# Designing an antibody Fv against a DUF4911 domain-containing protein

The target is a DUF4911 domain-containing protein from Desulfocapsaceae.

Target sequence: MAVLKTQYLRISKDKFHYLKFILEGYDNLAILSSFDNNGVVVLRYPDGLSRELFELLESIAVDIGPGF

Starting Fv, numbered sequentially along each chain (H: marks heavy, L: light; target residues have no prefix): VH: QVQLVESGGNVVQPGRSLRLSCTASGFTFKKADMHWVRQAPDKGLEWVAIILGNGNKKFYADSVKGRFTISRDNSKDTLYLQMNSLRAEDTAVYYCAKSNMLFLGQEDDIVWGQGTTVTVSS VL: DIQMTQSPSTLSASVGDRVTITCRASQSISEILAWYQQKPGKAPKLLIYKADNLESGVPSRFSGSGSGTEFTLTISGLQPDDFATYYCQQNLRLMTFGQGTKVEIK

The two are predicted to dock like this:
């Protein structure tokens, strides 16, 4: 059984659905488990997918990063 | 390895101006949020300003708003702080810091420079 | 803005003691809290990130705990090298710091 890891992100508030659609397009590399008024997203993902997930997130960081 | 090196600290009289620089290496500068943080003698740490990586938006502490300007030159991997109308209470060690644009709670979440000293005195 | 309140402001202890420093946030910051050690004339040094994760090279006598609004830093078996000022810091919304706790060796 794979152990789920947690990663906190801060994203632009209007980018939640965009991030969700991207993750779904990559076979749900991570599950979005919460989203709050501060733009904080909690991702849960299998440890074995860490590299793929972080490479994806880095590639879209400018697109989803917060503007405060 | 990430390195941040501050420079430009000096002793100046009240009302004068000073420009601090911070040169960065070991990471993709344009993708990072960059900060200035200061510490007055025998006092705690005080955040001063941020410039975002993804649009160059800037935010300032109330104590420096209108007098200080943060800026960056991504072609030189350099962060700046222009400090105008300096006051005695601006005397501090000024640190450059980087933070991740997206990721929270990682080991390299915030990385600091070694600081440059500004003294505002008659 | 998220205010960070540390206590105590100053703490006197002997080598070998167990000391605890607390930090309270004005609103929940989840686990996104760091602890720093600072010695005079030096930049702050990261000890603990994400509330309870020890930075590489930091002695195991340091530990952290907490989530939400209340957090602690514990030094088990205080050493002479631990004489320093300690700060908590949140980076969830802009950067804010606790006031600091100065640990003095008796």
């Amino acid at each position: 059984m794979a152990v789920l890891k947690t990663q906190y992100l801060r994203i632009s508030k209007d980018k939640f659905h965009y991030l969700k659609f991207i993750l779904e397009g990559y076979d749900n590399l991570a599950i979005l488990s919460s989203f709050d008024n501060n733009g904080v997203v909690v991702l849960r993902y299998p440890d074995g997918l860490s590299r793929e997930l972080f490479e994806l997130l880095e590639s879209i960081a400018v697109d989803i990063g917060p503007g405060f | 390895q990430v390195q941040l090196v501050e420079s430009g600290g000096n002793v100046v009289q009240p009302g004068r101006s000073l420009r601090l620089s911070c040169t960065a290496s070991g990471f993709t500068f344009k993708k990072a949020d960059m900060h200035w943080v200061r510490q007055a003698p025998d006092k705690g740490l005080e955040w001063v300003a941020i410039i975002l990586g993804n649009g160059n938006k800037k935010f300032y502490a109330d104590s420096v708003k209108g007098r200080f300007t943060i800026s960056r030159d991504n072609s030189k991997d350099t962060l700046y702080l222009q400090m105008n109308s300096l006051r005695a209470e601006d005397t501090a060690v000024y640190y450059c810091a980087k933070s991740n644009m997206l990721f929270l709670g990682q080991e390299d979440d915030i990385v600091w420079g070694q600081g440059t000293t500004v003294t505002v005195s008659s | 803005d998220i205010q960070m309140t540390q206590s105590p402001s100053t703490l006197s202890a002997s080598v070998g003691d167990r000391v605890t420093i607390t930090c309270r946030a004005s609103q929940s910051i989840s686990e996104i809290l760091a602890w720093y050690q600072q010695k005079p004339g030096k930049a702050p040094k990261l000890l603990i990130y994400k509330a309870d994760n020890l930075e590489s090279g930091v002695p195991s006598r340091f530990s952290g705990s907490g989530s939400g609004t209340e957090f602690t830093l514990t030094i088990s078996g205080l050493q002479p090298d631990d004489f320093a000022t300690y700060y908590c810091q949140q980076n969830l919304r802009l950067m804010t710091f606790g006031q600091g706790t100065k640990v003095e060796i008796k």

All structures and effects described here are computed by a structural model and have not been verified by measurement.

## 1. H:K31R

With H:K31R, predicted binding is essentially unchanged. The lysine in CDR-H1 only grazes E58, on a target helix, while the arginine forms a hydrogen bond to that residue's backbone. The swap keeps a long, positively charged side chain, and one added bond from such a flexible group may be worth little. The starting design remains the parent sequence.

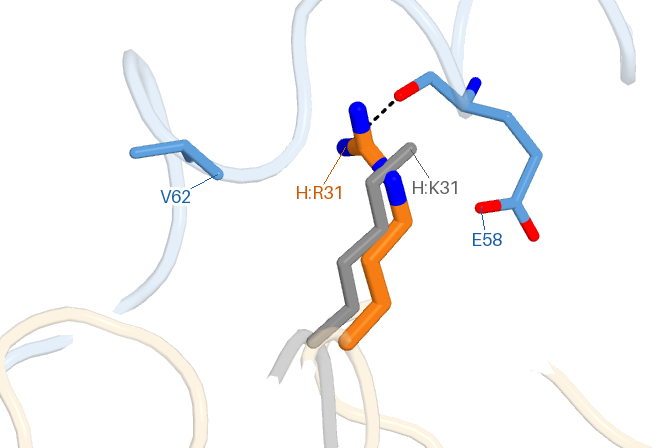
H:K31R near target E58 and V62, with the old side chain in gray, the new one in orange and target residues in blue. Only one of the repeated predictions is pictured each time, with dashes for its possible hydrogen bonds; only those that persist from model to model count as bonds in the text.

## 2. H:L104P + H:D108G

The candidate H:L104P + H:D108G is predicted to bind more weakly. In CDR-H3, H:L104 lies along a target strand, with backbone hydrogen bonds to Q7 and Y8 and close contact with Y8, L9 and R10. Proline still touches L9 and R10 but loses those bonds. H:F103 also loses contact with E58, although the H:N100 backbone gains a bond to R10.

Proline has no backbone NH to donate, which makes it a poor partner for a strand edge and the likelier cause. Position H:108 has no stable target contact either way, but glycine there could loosen the loop. Neither swap is kept.

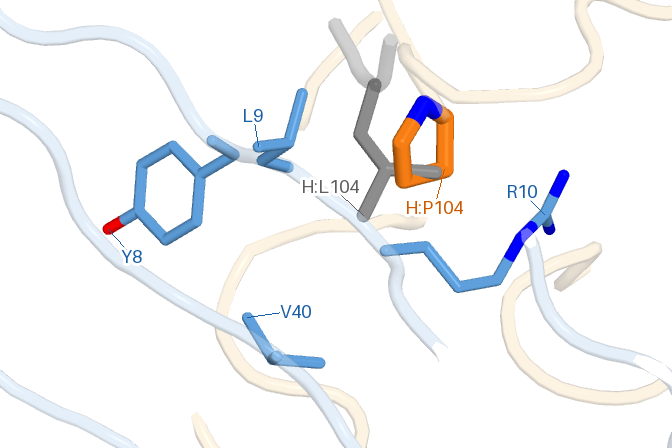
H:L104P beside target Y8, L9, R10 and V40.

## 3. H:N54R

The predicted effect of H:N54R is neutral. Asparagine and arginine at this CDR-H2 position both rest against V62. A nonpolar valine side chain offers nothing to a positive charge, so the longer residue appears to be accommodated without adding anything. The parent sequence stands.

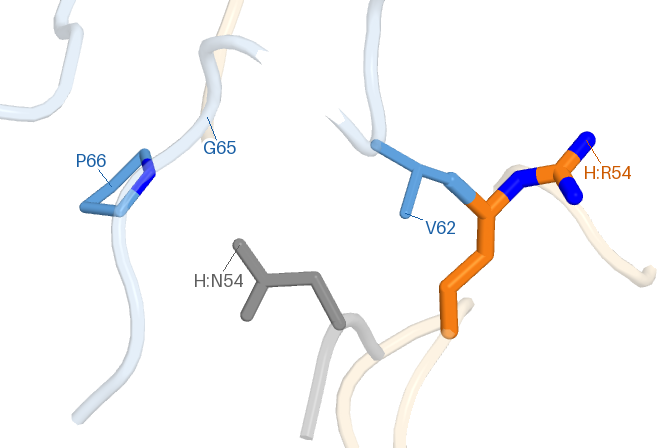
H:N54R with target V62, G65 and P66.

## 4. L:L92Q

L:L92Q is expected to bind about as well as the parent sequence. Like the leucine, the CDR-L3 glutamine touches V40 and hydrogen-bonds to R10 through its backbone. Elsewhere, H:D33 gains a salt bridge with R10 and H:L104 reaches V40, while H:N54 loses V62. A backbone bond does not require a particular side chain, which may explain why this neutral, polar replacement is tolerated. It is not carried forward.

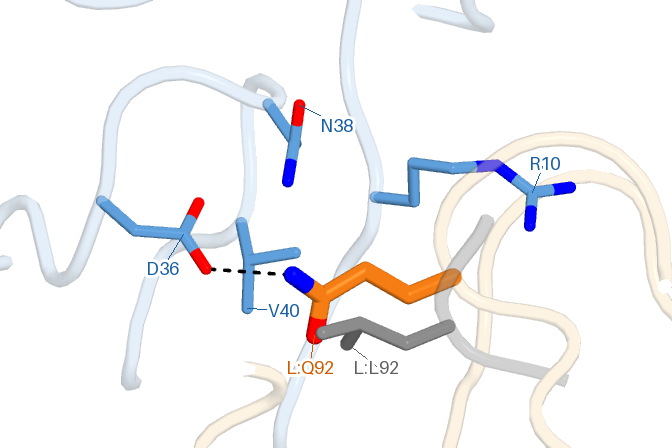
L:L92Q among target R10, D36, N38 and V40.

## 5. H:F103D

H:F103D is predicted to bind far more weakly. The CDR-H3 phenylalanine occupies a patch between a target strand (Q7, L9) and a helix (F54, L57, E58). With aspartate, the model finds no reliable arrangement for the complex. A short, charged side chain is probably costly to bury against L9, F54 and L57, and E58 may repel it as well. The swap is discarded.

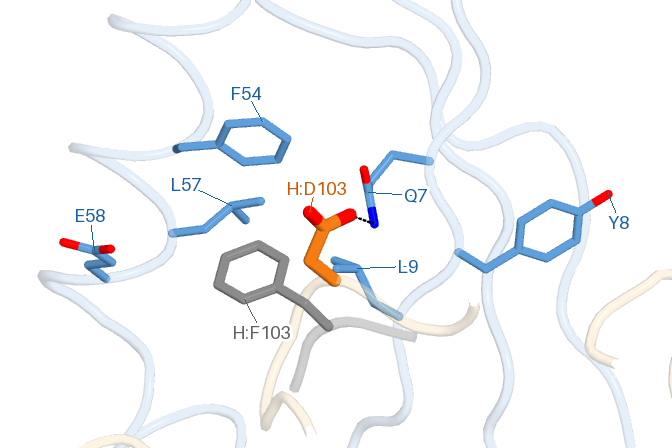
H:F103D at the site formed by target Q7, Y8, L9, F54, L57 and E58.

## 6. H:F103V

For H:F103V, the model predicts little change in binding. Of the residues that surround the phenylalanine, valine touches only F54, so the contacts alone do not explain how well it holds up. Set beside aspartate, it suggests that nonpolar character matters more here than filling the whole patch. The parent sequence keeps its phenylalanine.

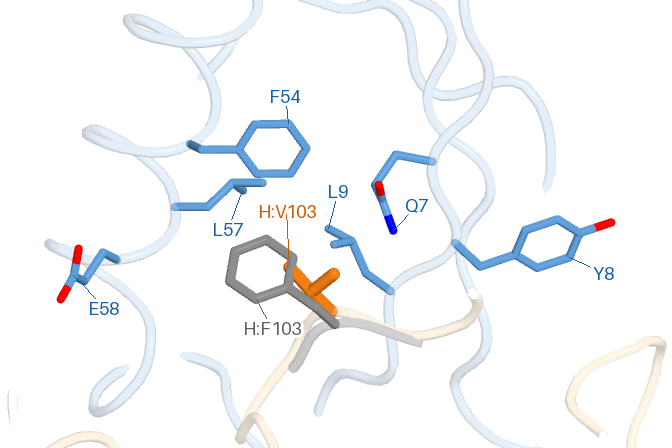
H:F103V facing target Q7, Y8, L9, F54, L57 and E58.

## 7. H:F103R + L:E31V

Combining H:F103R + L:E31V has a negative predicted effect. Arginine keeps contact with Q7, L9 and F54 but loses L57 and E58, and forms no salt bridge with that glutamate. In CDR-L1, valine sits against Y8, which L:E31 only brushes. H:K31 also settles against E58, and H:Q106 against Q7.

An unpaired charge in a largely hydrophobic patch plausibly outweighs these gains, though the two swaps cannot be judged separately. Both are dropped.

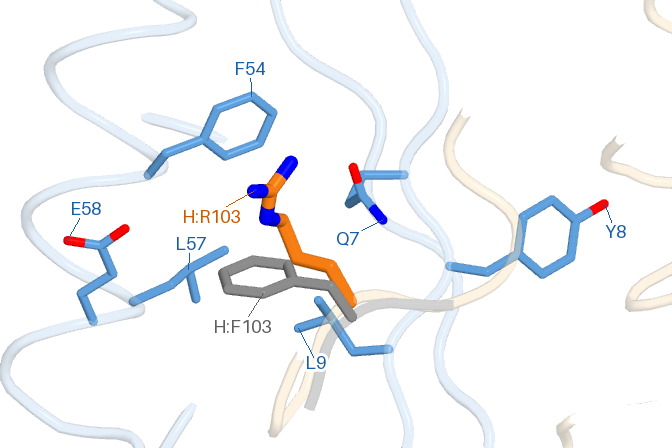
H:F103R with target Q7, Y8, L9, F54, L57 and E58.

## 8. H:N54R + H:F103W

H:N54R + H:F103W is expected to be a weaker binder. Tryptophan retains the contacts with Q7, L9, F54 and L57 and hydrogen-bonds to E58. The arginine stays against V62 and adds a bond to its backbone, and H:L104 picks up V40.

These contacts look favorable and do not account for the loss. Since H:N54R alone is neutral, the bulky double ring may fit awkwardly, or the swaps may interfere with each other. The parent sequence is unchanged.

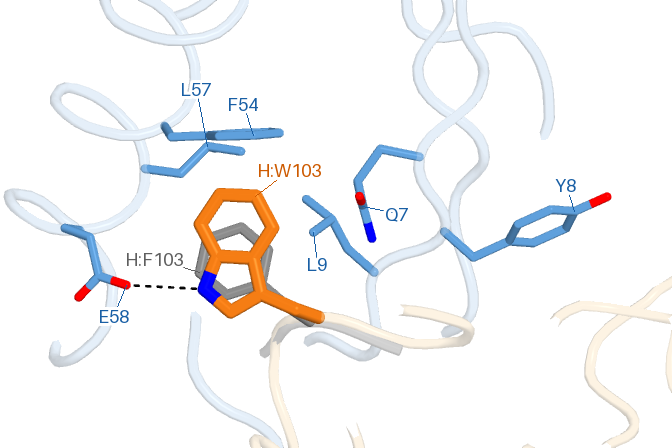
H:F103W beside target Q7, Y8, L9, F54, L57 and E58.

## 9. L:I32Y + L:L92E

The predicted effect of L:I32Y + L:L92E is strongly negative. In the parent sequence, L:I32 of CDR-L1 rests against Y8, while L:L92 touches V40 and bonds to R10 through its backbone. The candidate has no dependable modelled placement, so its contacts cannot be read.

Tyrosine might crowd Y8, and glutamate puts a negative charge near V40 and D36, where the similarly shaped but neutral glutamine is tolerated. Either could be responsible, and neither is retained.

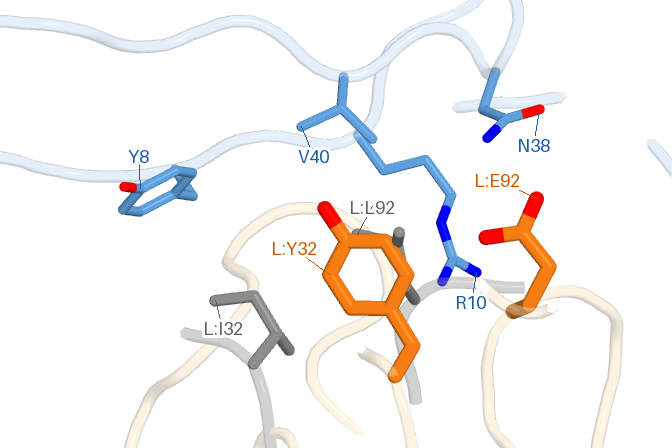
L:I32Y + L:L92E with target Y8, R10, N38 and V40.

## 10. H:L52I + H:F103Y

H:L52I + H:F103Y is predicted to bind more tightly. Tyrosine preserves the phenylalanine's contacts with Q7, L9, F54, L57 and E58 and adds a hydrogen bond to E58. In CDR-H2, isoleucine keeps F68 but gives up G67, both in the target's C-terminal tail. Elsewhere, H:M101 meets P66, H:L104 meets V40 and L:S30 hydrogen-bonds to Y8, while H:N54 eases away from V62.

Tyrosine seems well matched to the patch, with a ring for the hydrophobic part and a hydroxyl for the acidic edge. Tryptophan also bonds to E58, however, so that bond alone does not ensure a gain, and H:L52I may share the credit. This candidate becomes the parent sequence.

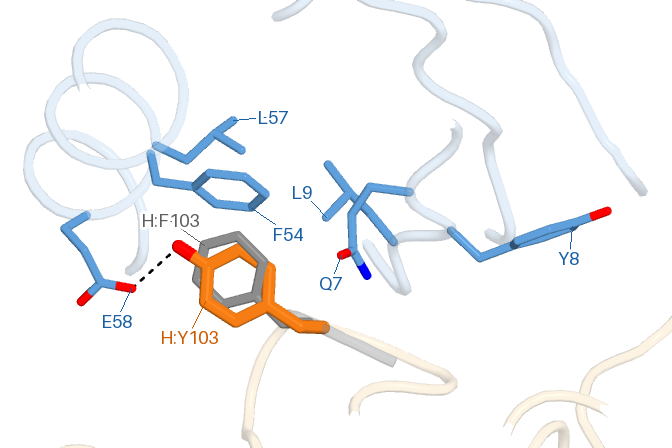
H:F103Y with target Q7, Y8, L9, F54, L57 and E58.

## 11. H:L104Y + L:S30W

The candidate H:L104Y + L:S30W is expected to be a much weaker binder. In the parent sequence, H:L104 makes its backbone bonds to Q7 and Y8 and fits among Y8, L9, R10 and V40. L:S30, in CDR-L1, hydrogen-bonds to Y8 and lies against both Y8 and F35. After the swaps, the model cannot place the Fv with any certainty.

Both changes bring larger rings close to Y8, so crowding is a reasonable guess, and the serine hydroxyl is lost too. The share of each is unknown, and both are discarded.

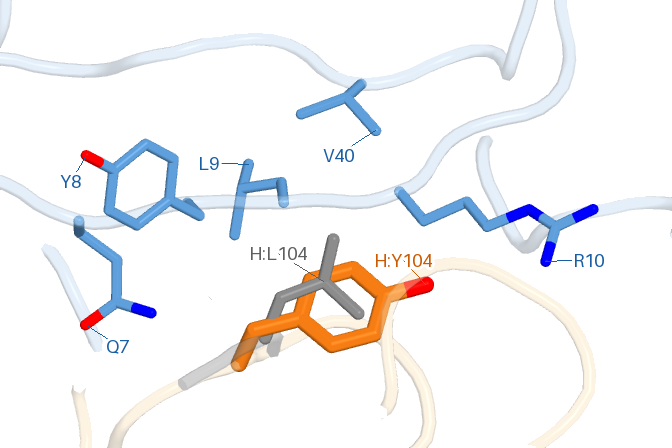
H:L104Y along target Q7, Y8, L9, R10 and V40.

## 12. H:N54S

With H:N54S, the Fv is predicted to bind more weakly. The asparagine now only skims V62, G65 and P66, and serine makes no lasting contact at all. So small a change in contacts does not fully explain the result. Given that arginine is tolerated in the starting design, serine may simply be too short to reach the target. H:N54 stays.

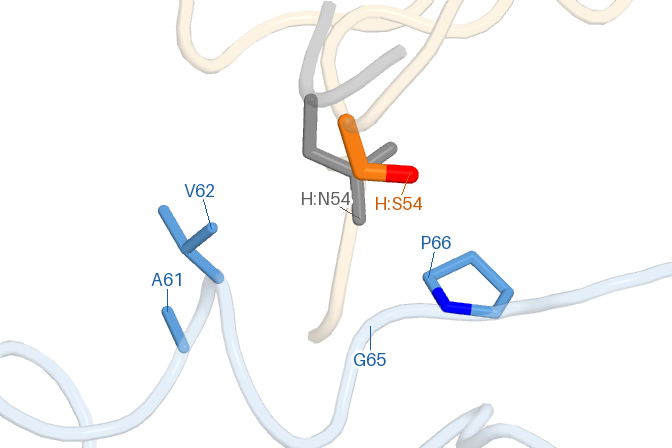
H:N54S near target A61, V62, G65 and P66.

## 13. H:Y103G + H:Q106W

H:Y103G + H:Q106W has a large negative predicted effect, and no reliable complex emerges. Glycine removes the ring that lies between strand and helix, along with its bond to E58, and makes CDR-H3 more flexible. Tryptophan replaces the glutamine that hydrogen-bonds to Q7 with a much bulkier group. Emptying the hydrophobic patch is a likely cause, but H:Q106W may contribute. The parent sequence stays as it is.

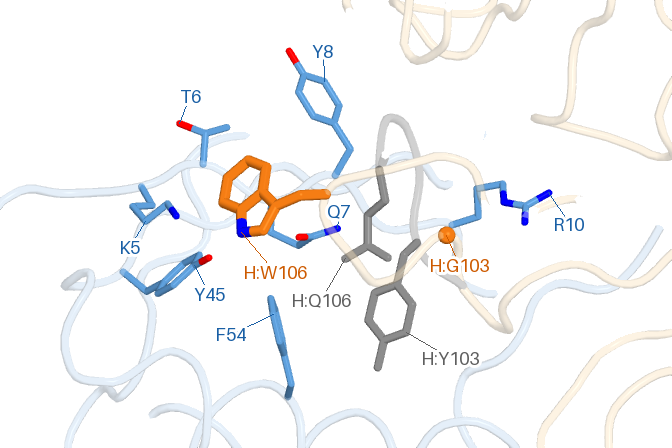
H:Y103G + H:Q106W with target K5, T6, Q7, Y8, R10, Y45 and F54.

## 14. H:I50Q

H:I50Q is expected to be a stronger binder. The CDR-H2 isoleucine touches F68, whereas glutamine has no persistent target contact, so the benefit seems indirect. H:F59 and L:L94 also lose F68, and H:M101 loses P66. In exchange, H:I52 meets G67, and H:N54 forms hydrogen bonds to the G67 backbone, including one from its own backbone.

A plausible reading is that a polar residue makes the old hydrophobic seat of F68 less attractive, letting the tail settle in another position along CDR-H2. The swap joins the parent sequence.

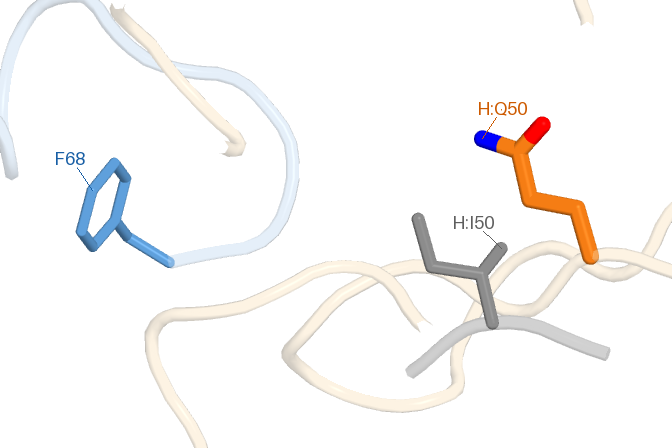
H:I50Q and target F68.

## 15. H:Y103N

The Fv carrying H:Y103N is predicted to bind far more weakly. Tyrosine contacts Q7, L9, F54, L57 and E58 and hydrogen-bonds to E58; with asparagine, the model settles on no credible complex. Asparagine is uncharged, so repulsion from E58 cannot be the whole story at this position. Aspartate and asparagine both fare badly where the similarly small valine is tolerated, which points to a need for nonpolar surface. The swap is not kept.

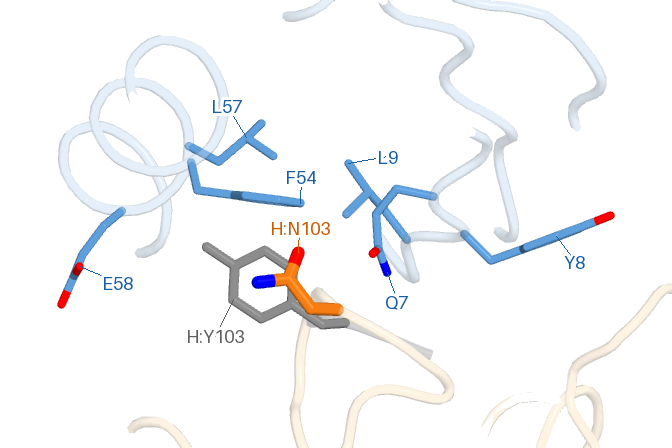
H:Y103N facing target Q7, Y8, L9, F54, L57 and E58.

## Final design

The best design overall is that of candidate 14, which carries H:I50Q + H:L52I + H:F103Y. It is predicted to bind far more tightly than the starting Fv, and its modelled interface is well defined.

Final sequence: VH: QVQLVESGGNVVQPGRSLRLSCTASGFTFKKADMHWVRQAPDKGLEWVAQIIGNGNKKFYADSVKGRFTISRDNSKDTLYLQMNSLRAEDTAVYYCAKSNMLYLGQEDDIVWGQGTTVTVSS VL: DIQMTQSPSTLSASVGDRVTITCRASQSISEILAWYQQKPGKAPKLLIYKADNLESGVPSRFSGSGSGTEFTLTISGLQPDDFATYYCQQNLRLMTFGQGTKVEIK

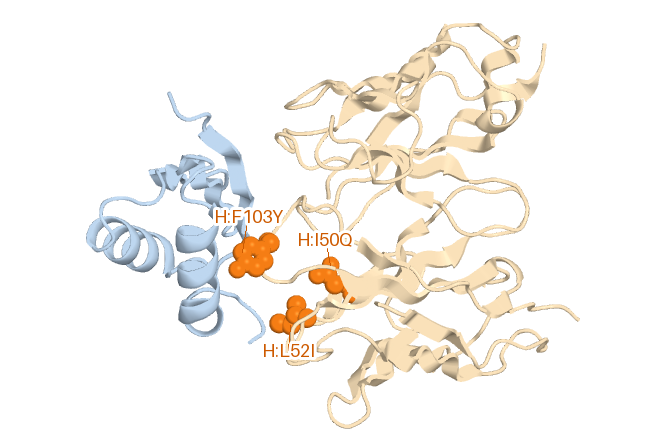
The final complex, with the target in pale blue, the Fv in pale orange and side chains that differ from the start as orange spheres.

## What this target wants from a binder

The predictions favor an interface centered on CDR-H3. H:L102 and H:L104 pair through their backbones with the strand from Q7 to R10. H:L102 also covers L9, A61 and I64, H:L104 reaches V40, and H:Q106 bonds to Q7. Position H:103 needs a hydrophobic side chain against L9, F54 and L57. Tyrosine, which also bonds to E58, appears in the best design, while phenylalanine and valine are both workable.

On the light chain, the modelled interface surrounds Y8 with L:S30, L:E31, L:I32 and L:K50, and holds R10 through the backbones of L:N91 and L:L92. Leucine or glutamine suits L:92.

At the target's tail, the predictions favor glutamine over isoleucine at H:50, with H:I52 against G67 and H:N54 bonding to the backbone of G67 and F68. F68 then lies against H:K31 and H:M101.

The clearest things to avoid are small polar residues at H:103 and serine at H:54. Evidence from paired swaps also argues against arginine, tryptophan or glycine at H:103, proline at H:104, larger rings around Y8, tryptophan at H:106 and glutamate at L:92. Added contacts do not by themselves mean tighter predicted binding.